The target is a sigma-70 family RNA polymerase sigma factor from Lachnospiraceae.

Target sequence: MGNNKEIQRQQYNRTVTMLKQYRDAQFFIQHTTDEESRQRTEAAVQHITAALEEIQRRRQQAEREEEYTALHMYYMQGYTYEQIEKELNTGKDTPRRWITAAVKELAVMVYGIE

Starting antibody Fv, numbered sequentially along each chain: VH: QVQLVQSGAEVKKPGSSVKVSCKASGGNLAYFPHSWVRQAPGQGLEWMGWIRPLFKKINYAQKFQGRVIITADESSNTAYMELNSLKSEDTAVYYCAKEAPFGSSSGRSSSGGALDIWGQGTMVTVSS VL: DIVLTQTPLSLPVSLGDQASISCRSSQSVLNSNGENALHWYLQKPGQSPKLLIYKASNRASGVPDRFSGSGSGTDFTLKISRVEAEDLGVYFCSQGLKRSRITFGAGTKLELK

Computed backbone of the complex, before any changes:
């Protein structure tokens, strides 16, 4: 099938991996003695952090704050989709859809358009 | 189920300050905007300000700008409201309240400022 | 700030009566998604306010269906189809149109004749 769809899927998956590793990467930066690894990790973390701040800004400006809240609960605090549905009083699958859309936007911010 | 428990009643002299606490349980303070609302004896409700901890935003009612400080401590899951330069007309019950996450299925708005859970209130009496 | 004007300020009733309370906003509280950021609270004597109606017409959890809200933009109404003793108290409308400051109406005291 189309090469663009495979590239987008790979970029999405890479973004998911970085988000899942985000807290561990921050711990590594604070505690490592390997300056070269720290600098490399810091650059990656700073890029995704700026992208997260932009998603936060976009959702707030659009009056859709709960979409960013769901993203933060899931990737930064380890909530399950079910817990988010309960906490934010959403329908089934709503947090998953919001989070997926946000990660697609993040992937473009981090990796560009191919 | 979220509950908000406030600190106890206080008696203050004019010119002093008061700091009221509001401890959340059954939910994470960071994820919901919190408002402070006061009610003088026999009077209506008067909004003082809100804090949106996740978004690092605070908004104060114009009447209280410069006298009120609203903060949140995520490690203790507690919000605070400090009112400075107290006068006798500041005698009131002070409430903390959280916004509800209504309308999530629409995906287009949050609570619209609806306050679904309220603390029990803290009476602050300012007397000379 | 958006000013909310409630009428009447006092509403004497007999139990079983229908009651109607008006809230008029100085500006539209209708957001870009077609939702009204207008809410109703009941405060019983000695208690904290309790949310009854959010976004003009939605009953909060546990609120009896004898309470209904209607209106859009600037004019809103809370109706109680059959007043019960537990409904007595002060009713407040409030608005929280996105990033604007929250404001309250002056309140309507629902009391026995």
């Amino acid at each position: 099938m189309g090469n663009n769809k495979e590239i987008q899927r790979q970029q999405y998956n890479r973004t998911v991996t970085m988000l899942k590793q985000y807290r561990d990467a921050q711990f590594f930066i604070q505690h490592t003695t390997d300056e070269e690894s720290r600098q490399r990790t810091e650059a990656a973390v700073q890029h995704i952090t700026a992208a997260l701040e932009e998603i936060q800004r976009r959702r707030q400006q659009a009056e859709r704050e709960e979409e960013y809240t769901a993203l933060h609960m899931y990737y930064m605090q380890g909530y399950t989709y079910e817990q988010i549905e309960k906490e934010l009083n959403t329908g089934k699958d709503t947090p998953r859809r919001w989070i997926t859309a946000a990660v697609k936007e993040l992937a473009v911010m981090v990796y560009g358009i191919e | 189920q979220v509950q908000l428990v406030q600190s106890g009643a206080e008696v203050k002299k004019p010119g002093s300050s008061v700091k009221v606490s509001c401890k959340a349980s059954g939910g994470n303070l960071a994820y919901f905007p919190h408002s402070w609302v006061r009610q003088a004896p026999g009077q209506g409700l008067e909004w003082m300000g809100w804090i949106r901890p996740l978004f690092k935003k605070i908004n104060y009612a114009q009447k209280f700008q410069g006298r009120v400080i609203i903060t949140a401590d995520e490690s203790s899951n507690t919000a605070y409201m400090e009112l400075n330069s107290l006068k006798s007309e500041d005698t009131a019950v002070y409430y903390c309240a959280k916004e509800a996450p209504f309308g999530s299925s629409s995906g287009r708005s949050s609570s619209g400022g609806a306050l679904d859970i309220w603390g029990q209130g803290t009476m602050v009496t300012v007397s000379s | 700030d958006i000013v909310l004007t409630q009428t009447p300020l006092s509403l004497p009733v007999s139990l079983g009566d229908q009651a109607s309370i008006s809230c008029r906003s100085s500006q539209s509280v209708l957001n870009s998604n077609g939702e009204n950021a207008l809410h109703w609270y009941l405060q019983k004597p000695g208690q904290s306010p309790k949310l009854l109606i959010y976004k003009a017409s939605n009953r909060a959890s546990g609120v009896p269906d004898r309470f209904s809200g209607s209106g859009s933009g600037t004019d809103f109404t809370l109706k109680i189809s059959r007043v019960e003793a537990e409904d007595l108290g002060v009713y407040f409308c409030s608005q929280g149109l996105k990033r604007s400051r929250i404001t309250f109406g002056a309140g309507t005291k629902l009391e026995l004749k």

Every structure and binding effect described here is computed, and none has been measured.

Problem: The starting design is the current lead. How does heavy Leu54Ile, in CDR-H2, affect it?

Solution: Predicted binding is weaker. Isoleucine moves the side chain's branch closer to the backbone, but neither design docks convincingly, so no contact can account for the difference.

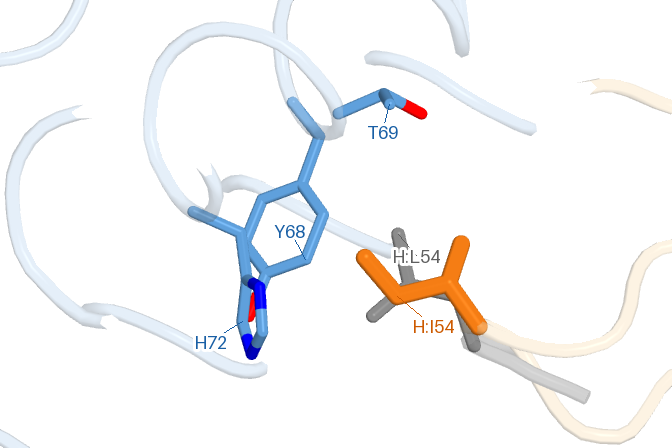
Heavy Leu54Ile is shown near target Tyr68, Thr69 and His72, with the old side chain gray, the new one orange and target residues blue. Throughout, dashed lines are the polar contacts of just the one model drawn; the discussion ignores those that don't recur across predictions.

Problem: What follows from heavy Arg108Tyr, in CDR-H3?

Solution: The edit is predicted to impair binding. It trades a positive charge for an aromatic ring, but the binder's placement is uncertain both before and after, leaving the cause open.

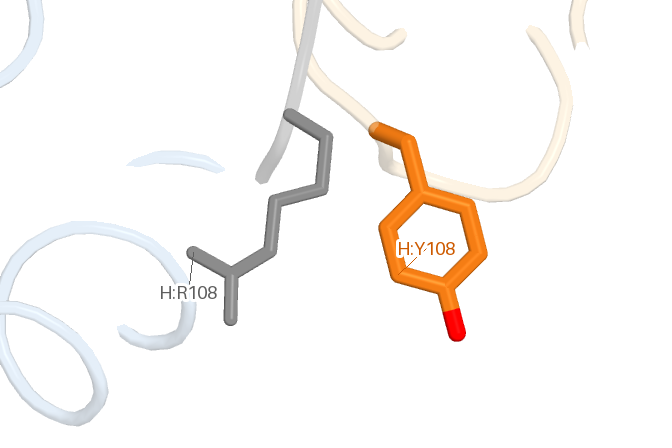
Heavy Arg108Tyr is shown with the old binder laid onto the new pose and no target residue close enough to draw.

Problem: How does a design with heavy Phe55Met, in CDR-H2, compare with the current lead?

Solution: It is a poorer predicted binder. A flexible chain replaces a rigid ring, though neither model is reliable enough to show why that matters.

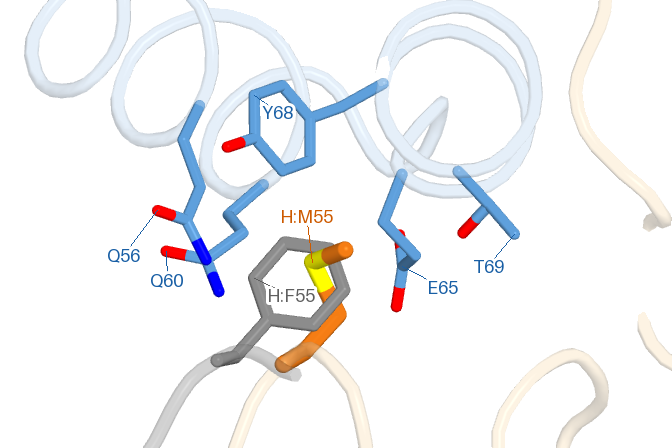
Heavy Phe55Met is shown with target Gln56, Gln60, Glu65, Tyr68 and Thr69.

Problem: What does heavy Gly107Met do in CDR-H3?

Solution: Predicted affinity falls. Methionine adds bulk and restricts the backbone, but with docking still unresolved, neither effect can be identified as the cause.

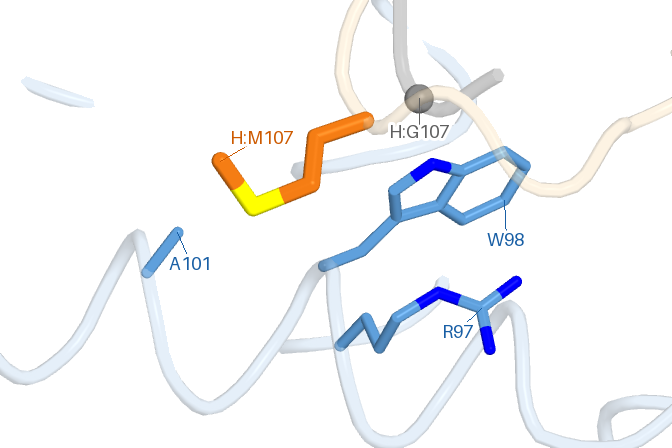
Heavy Gly107Met is shown near target Arg97, Trp98 and Ala101, with the old binder laid onto the new pose.

Problem: How does heavy Phe55Tyr fare in CDR-H2?

Solution: Predicted binding is weaker. The ring gains only a hydroxyl, and there is no trustworthy pose in which to judge its fit. The starting design remains the current lead.

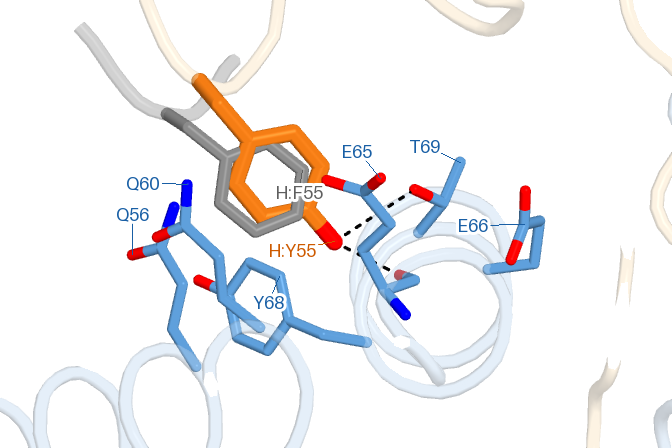
Heavy Phe55Tyr is shown with target Gln56, Gln60, Glu65, Glu66, Tyr68 and Thr69.

Problem: What is the effect of heavy Arg52Lys, in CDR-H2?

Solution: The edit is predicted to improve binding, and this design becomes the current lead. The previously uncertain complex now has a definite arrangement, in which heavy Lys52 lies against Glu65 on a target helix and forms a salt bridge with it. Arginine is also positive, so charge alone is not the explanation; lysine's smaller tip may fit better beside this glutamate.

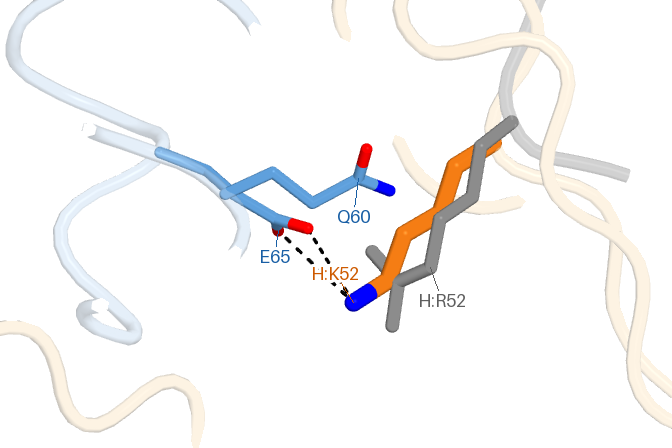
Heavy Arg52Lys is shown with target Gln60 and Glu65.

Problem: How does the current lead respond to heavy Phe102Gln, in CDR-H3?

Solution: Predicted affinity is essentially unchanged, and the edit is not kept. Phenylalanine rests against target Glu66, whereas glutamine only grazes target Glu65, Glu66 and Leu88. The ring's packing apparently contributes little.

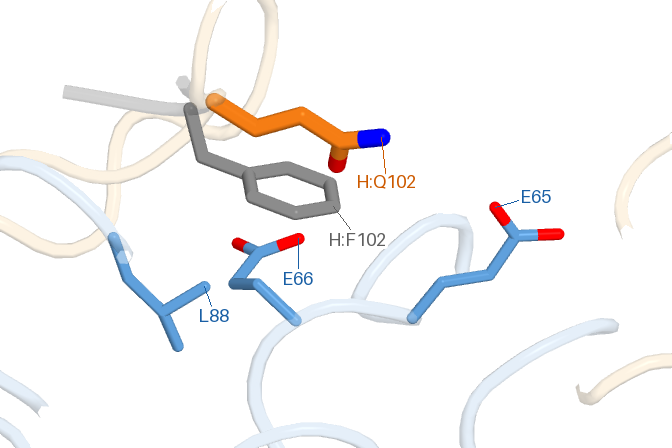
Heavy Phe102Gln is shown with target Glu65, Glu66 and Leu88.

Problem: What comes of heavy Lys56Arg, in CDR-H2?

Solution: The design is a poorer predicted binder, so lysine stays. Neither side chain touches the target consistently, and the contacts do not explain the result.

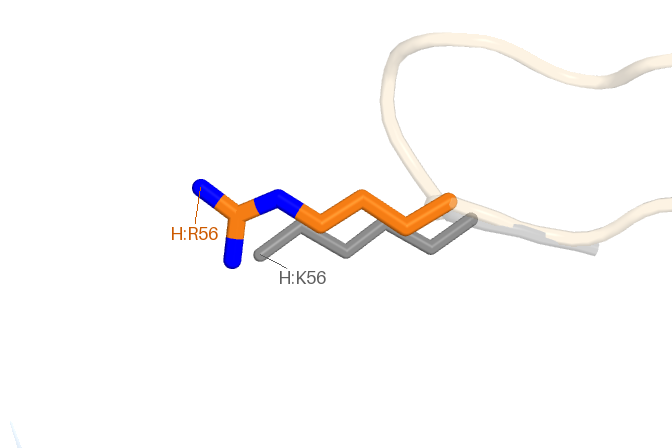
Heavy Lys56Arg is shown with no target residue close enough to draw.

Problem: What happens with heavy Phe32His, in CDR-H1?

Solution: Predicted affinity rises, making this design the current lead. Phenylalanine has no lasting contact with the target, but histidine hydrogen-bonds to target Glu87. Neighbouring heavy Tyr31 also gains packing against Glu87, while losing its hydrogen bond and packing with target His72. A ring that can donate a hydrogen bond plausibly suits this acidic spot better than a nonpolar one.

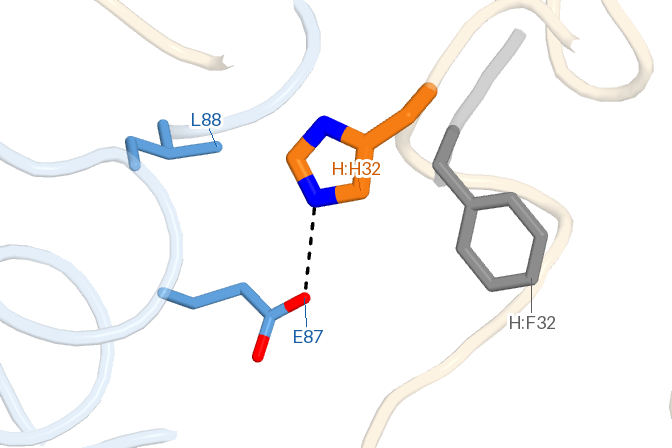
Heavy Phe32His is shown with target Glu87 and Leu88.

Problem: How does heavy Tyr31Gln, also in CDR-H1, compare?

Solution: Predicted binding is far weaker, and the edit is dropped. Tyrosine lies across target Thr69, Met73, Tyr79 and Glu87; with glutamine, the binder no longer has a dependable placement. The broad ring probably anchors this patch in a way a slim polar chain cannot.

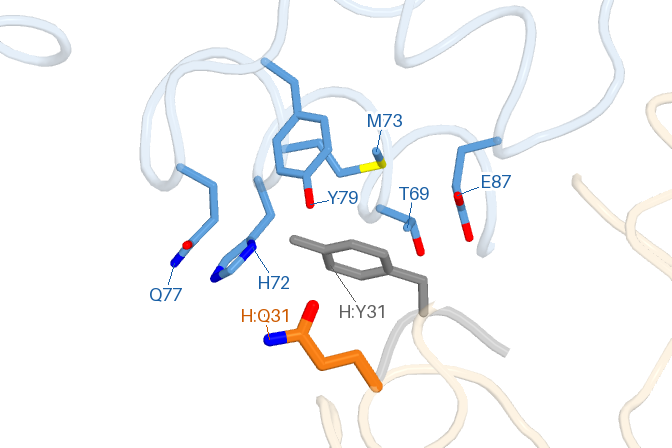
Heavy Tyr31Gln is shown laid onto the earlier design's pose, with target Thr69, His72, Met73, Gln77, Tyr79 and Glu87.

Problem: What does heavy Gly107Ser do in CDR-H3?

Solution: Predicted binding stays about the same, and glycine is retained. Glycine brushes target Glu67 and Trp98, and serine adds only faint contact with target Thr94 and Arg97. A small side chain seems tolerated here without contributing much.

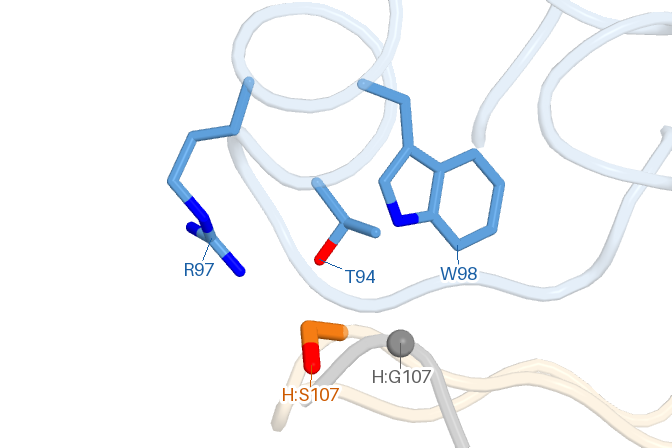
Heavy Gly107Ser is shown with target Thr94, Arg97 and Trp98.

Problem: How does a design with heavy Pro101Thr, in CDR-H3, fare?

Solution: It is a better predicted binder and becomes the current lead. Proline sits against target Leu88; threonine keeps that contact and also reaches target Glu66. Meanwhile heavy Leu54 leaves target Tyr68, and heavy Arg108 comes close to the similarly charged target Arg64. The added packing, perhaps helped by a freer backbone, appears to outweigh those costs.

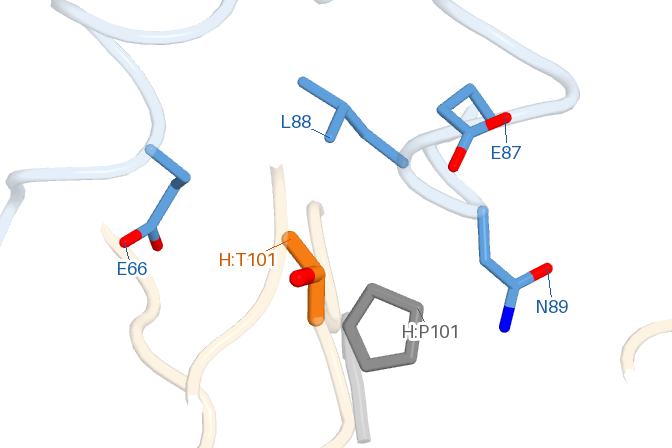
Heavy Pro101Thr is shown with target Glu66, Glu87, Leu88 and Asn89.

Problem: What follows from heavy Phe55Trp, in CDR-H2?

Solution: Predicted affinity falls sharply, so phenylalanine stays. Both rings lie against target Gln56, Gln60, Glu65 and Tyr68, so the contacts do not explain the drop. Since methionine and tyrosine also fare worse, albeit in uncertain models, the site may prefer phenylalanine's particular size and shape.

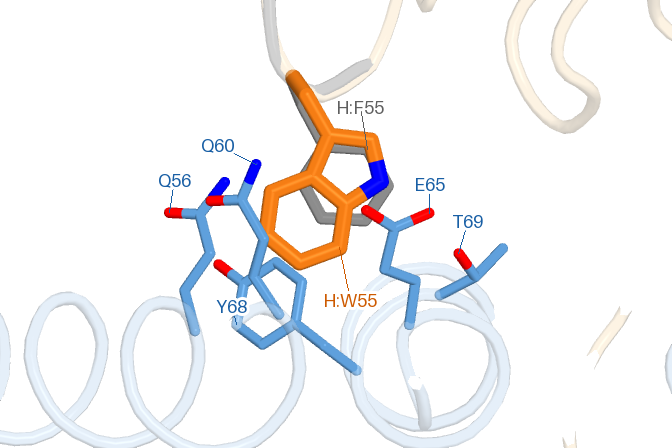
Heavy Phe55Trp is shown with target Gln56, Gln60, Glu65, Tyr68 and Thr69.

Problem: What is the effect of heavy Gly103Val, in CDR-H3?

Solution: Predicted binding is stronger, and this design becomes the current lead. Glycine merely skims target Asn89, Thr90 and Gly91, whereas valine nestles against target Thr90, Thr94 and Trp98. Heavy Ser109 also gains packing and a hydrogen bond with target Glu66, plus a backbone hydrogen bond to target Glu67, although heavy Thr101 loses target Leu88. Valine likely covers a partly nonpolar surface and helps seat the rest of the loop.

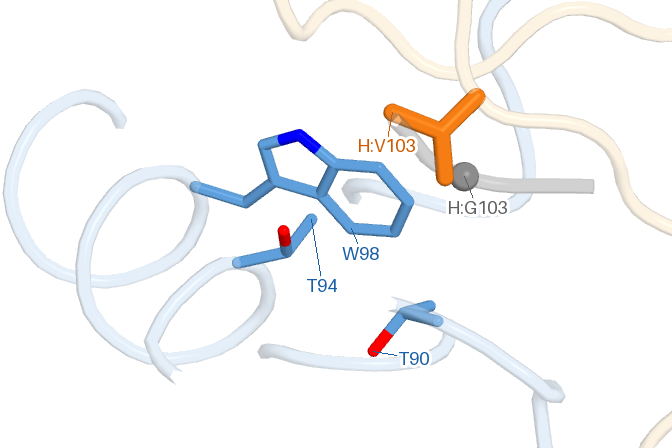
Heavy Gly103Val is shown with target Thr90, Thr94 and Trp98.

Problem: What happens with heavy Leu54Tyr, in CDR-H2?

Solution: The edit is predicted to impair binding severely and is discarded. Leucine packs against target Thr69 and His72. Tyrosine packs against target Tyr68 and His72 and hydrogen-bonds to the latter, but heavy His32 loses its packing with target Glu87, as does heavy Ser109 with target Glu66. The larger ring may nudge the binder out of position. Isoleucine's earlier, less certain loss suggests that shape matters as well as size.

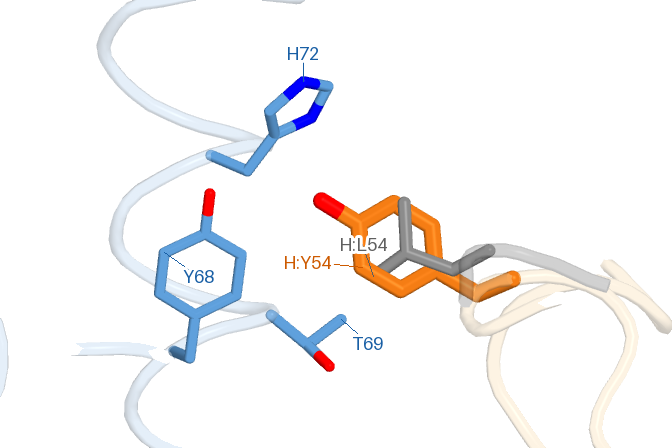
Heavy Leu54Tyr is shown with target Tyr68, Thr69 and His72.

Problem: How does heavy Ser109Arg, in CDR-H3, compare with the current lead?

Solution: It gives a much poorer predicted binder and is not kept. Serine hydrogen-bonds to target Glu66 and the backbone of target Arg64, bonds through its own backbone to target Glu67, and packs against both glutamates and target Trp98. Arginine keeps only the packing with Glu66 and Trp98. Heavy His32 also loses packing with target Glu87, and heavy Val103 with target Thr94. Heavy Thr101 regains target Leu88 and heavy Arg108 moves away from target Arg64, but these do not compensate. Despite the nearby acids, arginine seems too long to preserve serine's close hydrogen bonds.

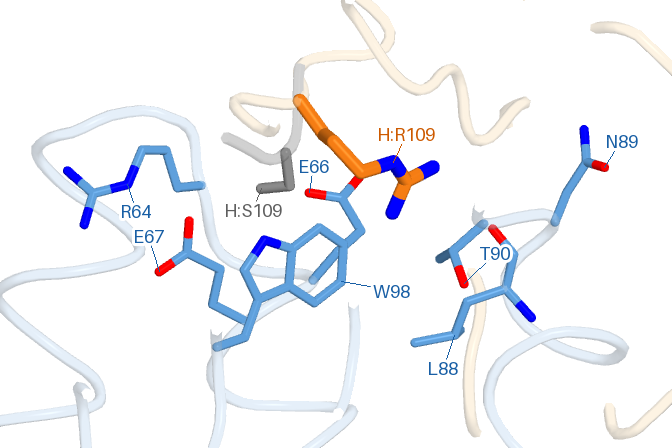
Heavy Ser109Arg is shown with target Arg64, Glu66, Glu67, Leu88, Asn89, Thr90 and Trp98.

The best design overall carries heavy Phe32His + Arg52Lys + Pro101Thr + Gly103Val. Its predicted binding is far stronger than the starting design's, and its interface is modelled with confidence.

Final sequence: VH: QVQLVQSGAEVKKPGSSVKVSCKASGGNLAYHPHSWVRQAPGQGLEWMGWIKPLFKKINYAQKFQGRVIITADESSNTAYMELNSLKSEDTAVYYCAKEATFVSSSGRSSSGGALDIWGQGTMVTVSS VL: DIVLTQTPLSLPVSLGDQASISCRSSQSVLNSNGENALHWYLQKPGQSPKLLIYKASNRASGVPDRFSGSGSGTDFTLKISRVEAEDLGVYFCSQGLKRSRITFGAGTKLELK

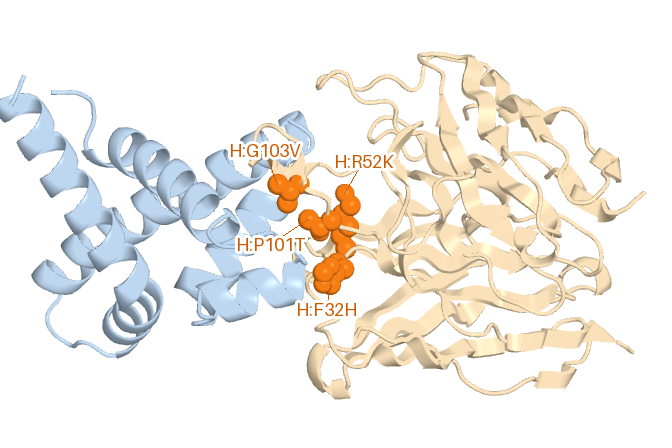
The whole final complex is shown with the target pale blue, the binder pale orange and side chains that differ from the start as orange spheres.

For this target, the predictions favor closely fitted partners for its glutamates. Target Glu65 takes salt bridges from heavy Lys52 and light Lys98, the latter also resting on target Glu63. Target Glu87 suits hydrogen-bond donors, here heavy His32 and the backbone of heavy Asn28, whose side chain bonds to target Tyr79. Target Glu66 and Glu67 suit a small polar residue at heavy 109, with heavy Thr101 packing alongside on Glu66.

Around these, the predictions favor a broad aromatic ring at heavy 31 over target Met73 and Tyr79, leucine at heavy 54 against target Thr69 and His72, and phenylalanine at heavy 55 beside target Gln56, Gln60 and Tyr68. Target Trp98 is best met by a compact nonpolar side chain at heavy 103 and a small residue at heavy 107, where glycine's backbone hydrogen-bonds to it. Heavy 102 accepts glutamine as readily as phenylalanine.

The predictions disfavor removing the ring at heavy 31, adding bulk at heavy 54, 55 or 109, and placing arginine at heavy 52 or 56. A new hydrogen bond or a complementary charge is not expected to strengthen binding if it disrupts the contacts around it.